Our target was the cell division protein BolA from a Gammaproteobacteria bacterium, possibly just one domain of it. The binder was a nanobody, a single antibody domain that reaches its target mostly through three loops, CDR1, CDR2 and CDR3. All structures here were computed, and every gain or loss in binding was judged from a structure prediction model's own view of the interface, never at the bench.

The target sequence was: MKDEIVTALKTAFPDANIDLELSGNRAELAIVSSAFAGLARVRRQQAVYACIQQFIADGSLHAVTMRVLTPDEARAG

The starting nanobody was: QVQLVESGGGLVQAEGSLRLSCLVSGDGFSISILGWYRQAPGKQREFVARILGRSNIYYADSVRGRFTISKDNSKKTLYLQMGSLQPEDTAVYYCRLISDGDYWGQGTQVTVSS

Backbone model:
């Protein structure tokens, strides 16, 4: 469920600002964390996927579209 | 492809209010960086407000406390509520969407008379 997904992300990224929109088994995720500083987009996505893989594996999530930004990137646009 | 259409501009008296809308066609609205910019005659385009998700909201100092950015994910519509309008707010207002690409609307004129 949504709360479980947010909890998993907060455990891995304690400072993150997380916006999650669920529609059935599809998720749209915006996550803003200073932990992404210095990481390429692919690396950030991999780190996020690792946190939520259990929900994909058990069928709770089928598709996840994500934006993975630092606070500076979210501010700058 | 993504298209953005602004509406809601017009002529308003100083101290008045106006609400701008930006209808977005295409995917990714809910997780895109969405924003408002403005360009007054003879000036460079300047940042007004930006939103990502529900909680990452930023304003230019000149509009903080007077303008409110918001959005409706189900309608794929970005809003700018403008209050306490002054003549210096007169400009063409543009909406912007940043996703994998960087997209701009064609703008809507706001004119504030004294």
């Amino acid at each position: 469920m949504k709360d479980e997904i947010v909890t998993a992300l907060k455990t891995a990224f304690p400072d993150a600002n997380i916006d999650l929109e669920l529609s059935g088994n599809r998720a749209e995720l915006a996550i803003v964390s200073s932990a992404f500083a210095g990481l390429a987009r692919v690396r950030r996505q991999q780190a996020v996927y690792a946190c939520i893989q259990q929900f994909i594996a058990d069928g709770s999530l089928h598709a996840v579209t994500m934006r993975v930004l630092t606070p500076d990137e979210a501010r700058a646009g | 492809q993504v298209q953005l259409v602004e509406s809601g501009g017009g002529l308003v008296q100083a101290e008045g209010s106006l609400r701008l809308s930006c209808l977005v066609s295409g995917d990714g609205f809910s997780i895109s960086i969405l924003g408002w910019y403005r360009q007054a005659p003879g000036k460079q385009r300047e940042f007004v407000a930006r939103i990502l998700g529900r909680s990452n909201i930023y304003y230019a100092d000149s509009v903080r406390g007077r303008f409110t950015i918001s959005k409706d994910n189900s309608k794929k519509t970005l809003y700018l509520q403008m209050g306490s309008l002054q003549p210096e707010d007169t400009a063409v207002y543009y909406c912007r969407l940043i996703s994998d690409g960087d997209y701009w609307g064609q703008g809507t004129q706001v004119t504030v008379s004294s």

Residues were numbered straight along each chain, so the nanobody positions do not follow an antibody numbering scheme.

In the starting model, the nanobody lay across strands of BolA and reached the helical end of the chain. From CDR1, Ile31 packed against target residues Glu28, Leu29, Ala30, Thr65 and Arg67, Ser30 hydrogen-bonded to Glu28, and Ile33 rested on Leu69. CDR2 covered two areas. Its Ser55 and Asn56 hydrogen-bonded to the target's Asn17, while Arg50 and Tyr58 worked around Arg75, near the chain's end. In CDR3, Asp100 formed a salt bridge with the target's Arg41. Framework residue Asn73 added a hydrogen bond to Glu21.

Each variant was built on the best design so far, so it helps to guess the result before hearing it.

### Variant 1: positions 58 and 98

The first variant carried Tyr58→Arg in CDR2 and Ile98→Val in CDR3. Tyr58 had packed on the target's Arg75, while Ile98 only brushed Arg67. The Tyr58→Arg, Ile98→Val form of the binder was predicted to grip the target less tightly, so the starting design remained the running best. The model gave no trustworthy placement for the new side chains. A likely problem was charge, since the substitution set a positive arginine where an aromatic ring had met the target's own arginine.

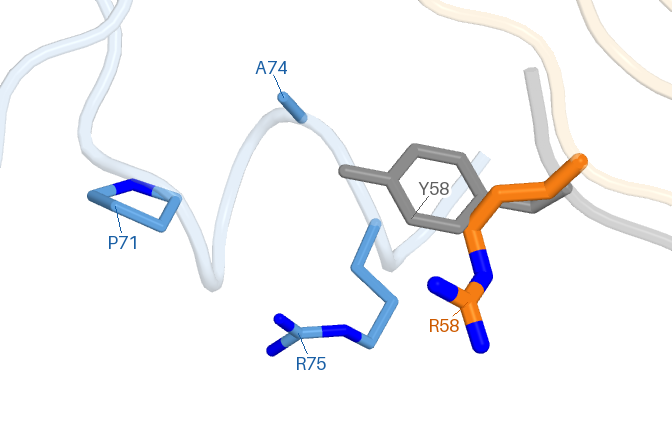
Tyr58→Arg near target residues Pro71, Ala74 and Arg75, with the old side chain in gray, the new one in orange and the target's residues in blue. In every panel, a dashed line is a polar contact in that particular model; some don't hold up in repeat predictions, and the text doesn't count them.

### Variant 2: positions 55 and 100

Next came Ser55→Arg in CDR2 together with Asp100→Pro in CDR3. Ser55 had hydrogen-bonded to the target's Asn17, and Asp100 had held the salt bridge with Arg41. Following Ser55→Arg and Asp100→Pro, the complex with the target was modelled as less stable, and the starting design was kept. Contacts could not be read with any confidence. Proline has no charge, so the salt bridge could not have survived, which may explain part of the loss. The effect of the arginine could not be separated from it.

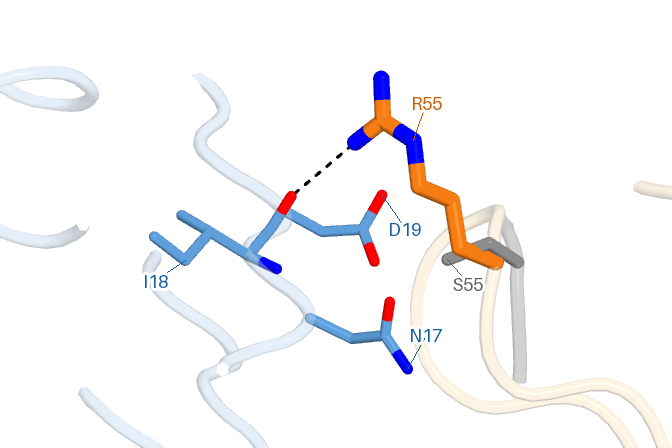
Ser55→Arg beside target residues Asn17, Ile18 and Asp19.

### Variant 3: positions 30 and 99

This variant combined Ser30→Thr in CDR1 with Ser99→Val in CDR3. Ser30 had hydrogen-bonded to the target's Glu28, while the backbone of Ser99 had done the same with Arg67. Honestly, the Ser30→Thr, Ser99→Val mutant looked like a wash in the predictions, and the running best did not change. Thr30 kept the bond to Glu28 and also packed on Asp19 and Glu21, but Val99 lost its backbone bond. Elsewhere, Leu52 and Asn56 gained packing on Ala74, while Ile33 came away from Leu69. Gains and losses probably offset each other.

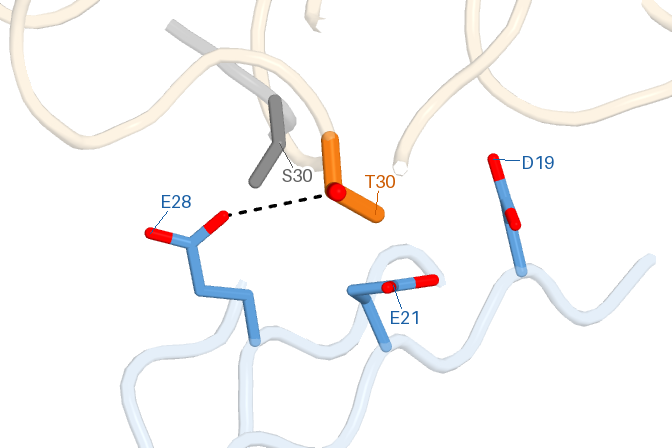
Ser30→Thr near target residues Asp19, Glu21 and Glu28.

### Variant 4: positions 50 and 99

Two tryptophans came in here, through Arg50→Trp in CDR2 and Ser99→Trp in CDR3. The side chain of Arg50 had hydrogen-bonded to the backbone of the target's Arg75 and packed along Arg75, Ala76 and Gly77. Ser99 again had its backbone bond to Arg67 at stake. The Arg50→Trp, Ser99→Trp form of the binder was expected to grip the target less tightly, and the starting design stayed in front. No reliable contacts emerged. Tryptophan is bulky and much less polar than arginine, so it was probably a poor stand-in for Arg50's polar contact.

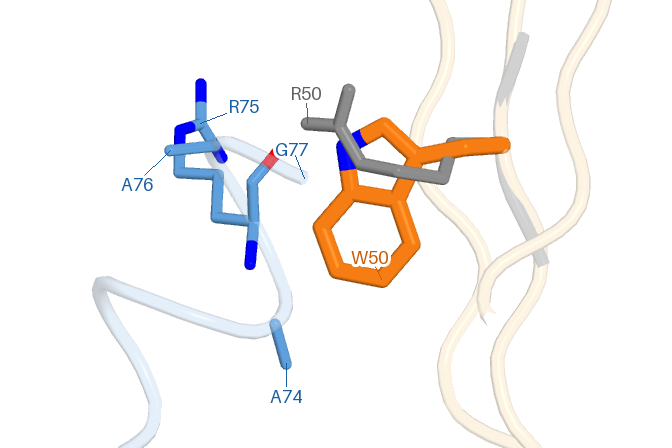
Arg50→Trp, laid onto the earlier design's pose, near target residues Ala74, Arg75, Ala76 and Gly77.

### Variant 5: positions 54 and 56

Both substitutions fell in CDR2: Arg54→Glu and Asn56→His. Arg54 had sat uncomfortably close to the target's Lys2, positive against positive, though its backbone hydrogen-bonded to Asp19. Asn56 had bonded to and packed on Asn17. Following Arg54→Glu and Asn56→His, the complex with the target was predicted to be less stable, and the running best was unchanged. The model was unsure of the new arrangement. Glutamate removed the clash with Lys2, but it also brought a negative charge near Asp19, which may have cost more than it gained.

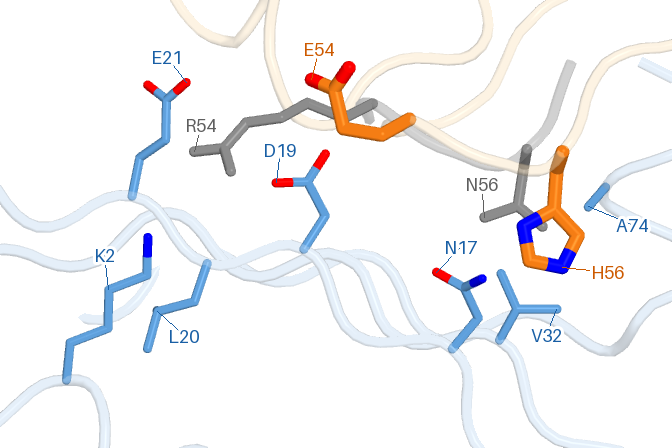
Asn56→His and Arg54→Glu, with target residues including Lys2, Asn17, Asp19 and Glu21.

### Variant 6: positions 54 and 99

Position 54 was tried again, now as Arg54→Tyr, alongside Ser99→Gly in CDR3. At stake were the same awkward closeness to Lys2, the backbone bond to Asp19, and Ser99's backbone bond to Arg67. Honestly, the Arg54→Tyr, Ser99→Gly mutant looked like an improvement, at least by prediction, and it became the running best. Tyr54 kept the backbone bond to Asp19, while Gly99 made only slight contact with Arg67. Asp100 now formed a salt bridge with Arg67. Losing the like charge near Lys2 probably helped, though the two substitutions were never tested apart.

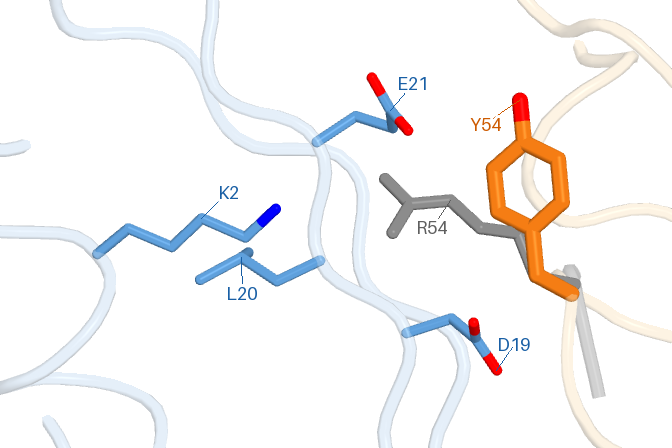
Arg54→Tyr near target residues Lys2, Asp19, Leu20 and Glu21.

### Variant 7: positions 53 and 98

With Tyr54 and Gly99 in place, the next pair was Gly53→Arg in CDR2 and Ile98→Met in CDR3. Gly53 had just grazed the target's Asp19, and Ile98 now packed on Gly77. The Gly53→Arg, Ile98→Met form of the binder was predicted to grip the target far less tightly, so both substitutions were dropped. The predicted pose was too uncertain to interpret. Size is the likeliest culprit: a long arginine had to fit where there had been no side chain at all, and a possible attraction to Asp19 did not rescue it.

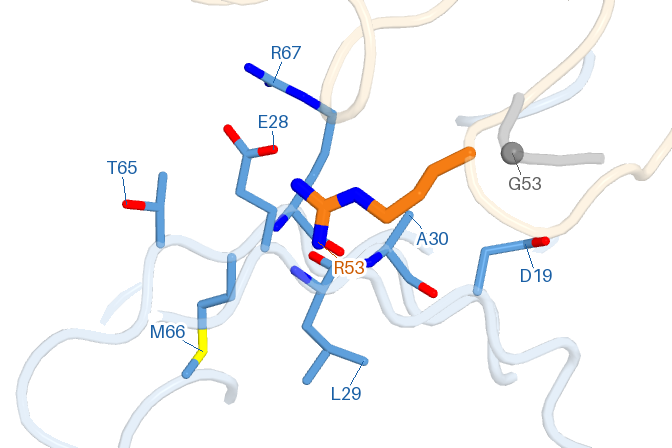
Gly53→Arg, laid onto the earlier design's pose, near target residues including Asp19, Glu28, Ala30 and Arg67.

### Variant 8: positions 54 and 58

This variant changed two CDR2 tyrosines, with Tyr54→Asp and Tyr58→Leu. The backbone of Tyr54 had bonded to the target's Asp19, and the ring of Tyr58 had packed on Arg75. Following Tyr54→Asp and Tyr58→Leu, the complex with the target was modelled as far less stable, and the running best held. No dependable contacts were left to compare. An aspartate facing Asp19 would have set negative against negative, while leucine took away the aromatic ring beside Arg75. Either could have contributed.

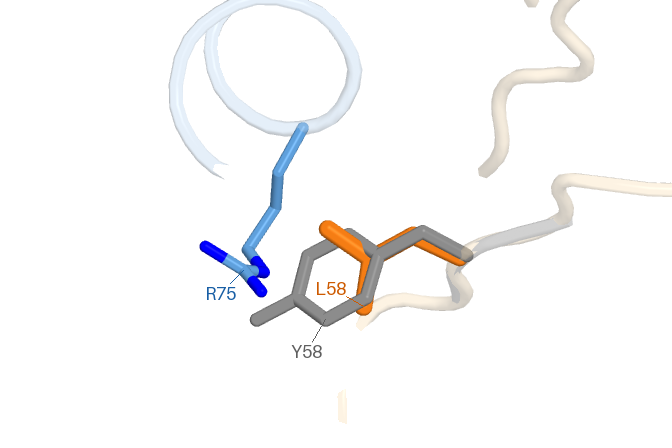
Tyr58→Leu, laid onto the earlier design's pose, beside target residue Arg75.

### Variant 9: positions 50 and 53

Here Arg50→His was paired with Gly53→Ala, both in CDR2. Arg50 still hydrogen-bonded to the backbone of the target's Arg75 and packed on Arg75 and Gly77. Gly53 still made only marginal contact with Asp19. Honestly, the Arg50→His, Gly53→Ala mutant looked like a big step backward in the computed ranking, and the running best carried on unchanged. The new contacts were unresolved. Histidine is shorter than arginine and may not have reached the same partners, though the added methyl at position 53 could also have mattered.

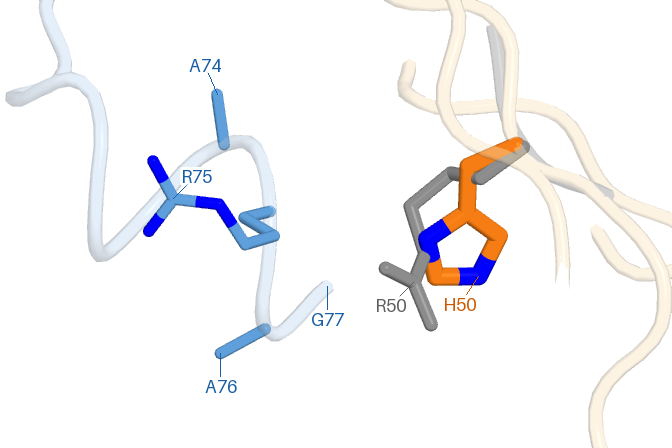
Arg50→His, laid onto the earlier design's pose, near target residues Ala74, Arg75, Ala76 and Gly77.

### Variant 10: positions 28 and 55

The next variant joined Gly28→Thr in CDR1 to Ser55→Leu in CDR2. Gly28 had no steady contact with the target, whereas Ser55 hydrogen-bonded to Asn17 and Asp19. The Gly28→Thr, Ser55→Leu form of the binder was predicted to grip the target more tightly, and it became the new running best. Leu55 packed on Asn17 and Asp19 in place of the hydrogen bonds, and Thr28 lightly touched Glu28 and Thr65. The salt bridge from Asp100 to Arg67 disappeared. Leucine's larger side chain probably covered more of the target, although the share owed to Thr28 is unknown.

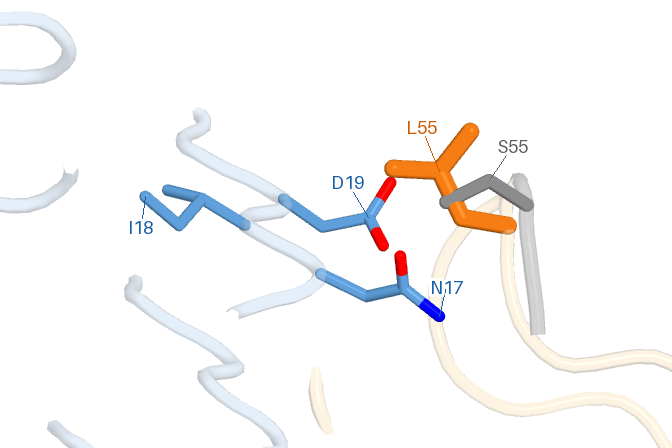
Ser55→Leu near target residues Asn17, Ile18 and Asp19.

### Variant 11: positions 33 and 52

Two greasy residues were replaced here, through Ile33→Val in CDR1 and Leu52→Arg in CDR2. Ile33 had packed on the target's Gly77, and Leu52 on Ala30. Following Ile33→Val and Leu52→Arg, the complex with the target was expected to be far less stable, and neither substitution was carried forward. The model could not settle on a pose. The likely trouble was a charged arginine placed against nonpolar Ala30, with the slimmer valine perhaps adding a smaller loss.

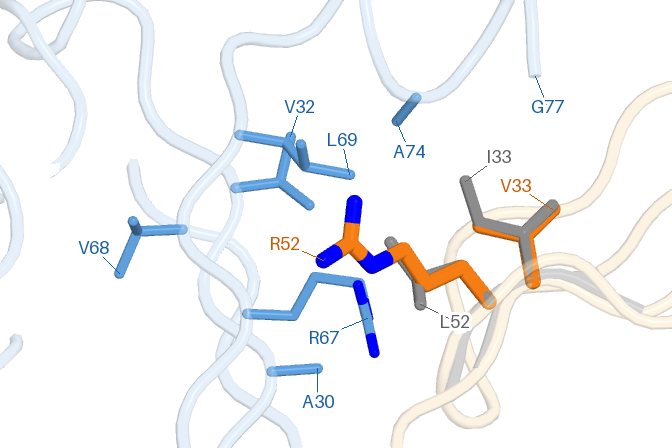
Leu52→Arg and Ile33→Val, laid onto the earlier design's pose, with target residues including Ala30, Val32, Leu69 and Gly77.

### Variant 12: positions 32 and 56

This time the pair was Ser32→Asn in CDR1 and Asn56→Asp in CDR2. Ser32 had only skimmed the target's Arg67. Asn56 had done more, hydrogen-bonding to Asn17 and packing on both Asn17 and Val32. Honestly, the Ser32→Asn, Asn56→Asp mutant looked like a large step backward by prediction, and the running best survived. Its contacts could not be trusted. Asn56→Asp swapped a neutral amide for a negative charge, a plausible reason for the loss, but Ser32→Asn was not ruled out.

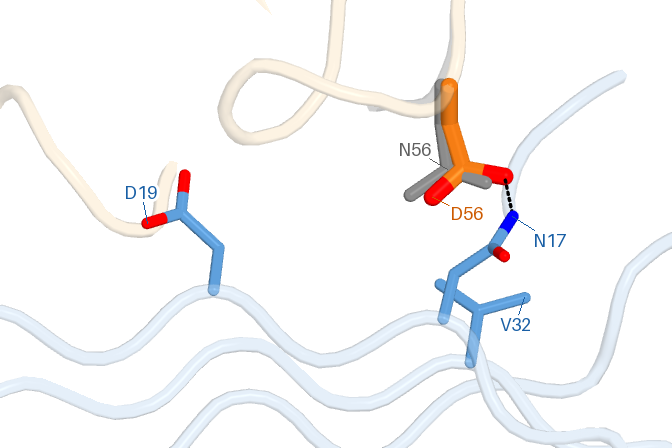
Asn56→Asp near target residues Asn17, Asp19 and Val32.

### Variant 13: positions 31 and 50

Two well-connected positions changed together: Ile31→Gln in CDR1 and Arg50→Asp in CDR2. Ile31 had packed across the target's Glu28, Leu29, Ala30, Thr65 and Met66, with a backbone bond to Arg67. Arg50 had bonded to the backbone of Arg75 and packed on Gly77. The Ile31→Gln, Arg50→Asp form of the binder was modelled as gripping the target far less tightly, and the running best was retained. No clear interface came back. Gln31 was polar where a greasy side chain had packed, and Asp50 reversed the charge, so both probably hurt.

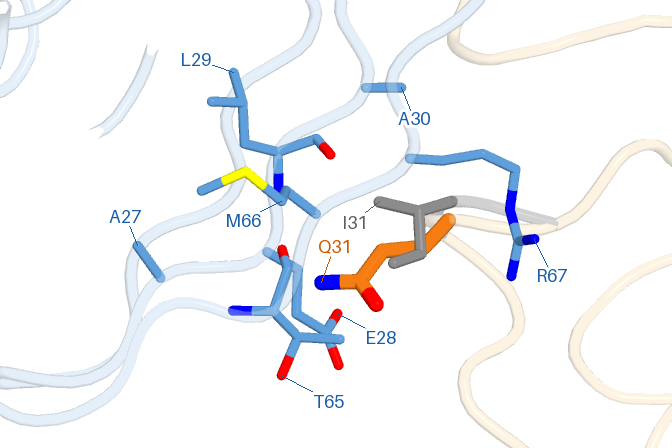
Ile31→Gln, laid onto the earlier design's pose, near target residues including Glu28, Leu29, Ala30 and Met66.

### Variant 14: positions 54 and 98

Two earlier substitutions returned in a new pairing, Tyr54→Asp in CDR2 and Ile98→Val in CDR3. The backbone of Tyr54 had bonded to the target's Asp19, and Ile98 had packed on Gly77. Following Tyr54→Asp and Ile98→Val, the complex with the target was predicted to be far less stable, and the running best stood. The pose was again too doubtful to read. As before, a negative side chain close to Asp19 offers a reasonable explanation.

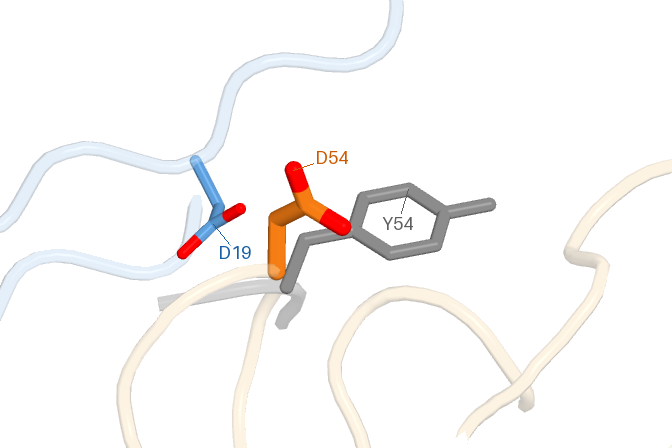
Tyr54→Asp, laid onto the earlier design's pose, beside target residue Asp19.

### Variant 15: position 98

Now a single substitution, Ile98→Leu in CDR3, with Ile98 still packed on the target's Gly77. Honestly, the Ile98→Leu mutant looked like an improvement in the predictions, and it became the running best. Leu98 itself touched Gly77 only lightly, but the salt bridge between Asp100 and the target's Arg67 returned. Leucine and isoleucine are equally greasy and the same size, so the benefit probably came through that neighboring salt bridge.

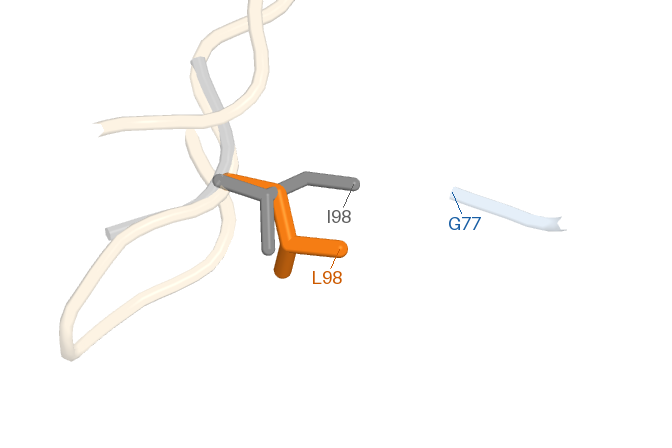
Ile98→Leu beside target residue Gly77.

### Variant 16: position 31

Another single substitution followed, Ile31→Lys in CDR1. Ile31 had kept its packing on the target's Glu28, Leu29, Ala30, Thr65 and Met66, and its backbone bond to Arg67. The Ile31→Lys form of the binder was predicted to grip the target far less tightly, so isoleucine stayed. The model found no convincing placement. With nothing else changed, the loss belonged to this position, most likely because a charged side chain suited a partly greasy patch badly, even with Glu28 nearby.

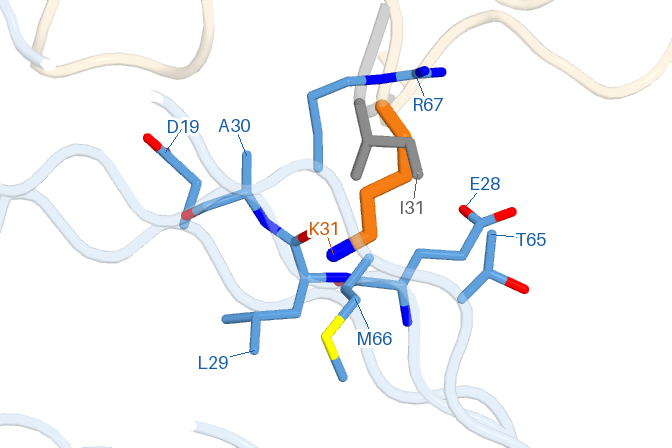
Ile31→Lys, laid onto the earlier design's pose, near target residues including Glu28, Leu29, Ala30 and Met66.

### Where the design ended

The overall best was the design from variant 15, carrying Gly28→Thr, Arg54→Tyr, Ser55→Leu, Ile98→Leu and Ser99→Gly. It was predicted to bind far better than the starting design, with moderate confidence in the interface.

The final nanobody was: QVQLVESGGGLVQAEGSLRLSCLVSGDTFSISILGWYRQAPGKQREFVARILGYLNIYYADSVRGRFTISKDNSKKTLYLQMGSLQPEDTAVYYCRLLGDGDYWGQGTQVTVSS

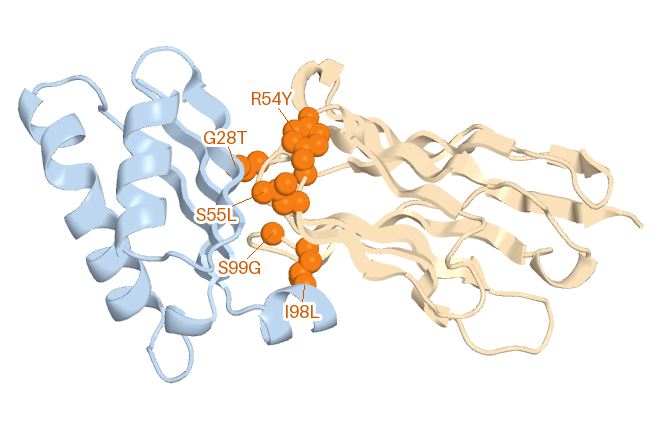
The whole final complex, with the target in pale blue, the binder in pale orange, and the side chains that differ from the start as orange spheres.

### What this target wants from a binder

The predictions favored a greasy side chain at position 31, set against BolA's Glu28 to Ala30 and Thr65 to Met66. This was the firmest lesson, because lysine failed there on its own. They also favored leucine at 55, over Asn17 and Asp19, and leucine at 98.

Arginine looked best at 50, beside Arg75 and Gly77; tryptophan, histidine and aspartate all did worse, though always with a partner substitution. With the same caution, tyrosine suited 58, asparagine suited 56, and glycine suited 53. At 54, tyrosine was favored, while acidic residues near Asp19 lost each time. Leu52 and Ile33 probably need to stay greasy, but they were only tested together. Asp100 seemed worth keeping for its salt bridges to the target's arginines.

The things to avoid, then, were negative charge near Asp19, positive charge at 58 facing Arg75, and charged side chains on the greasy patch around Ala30.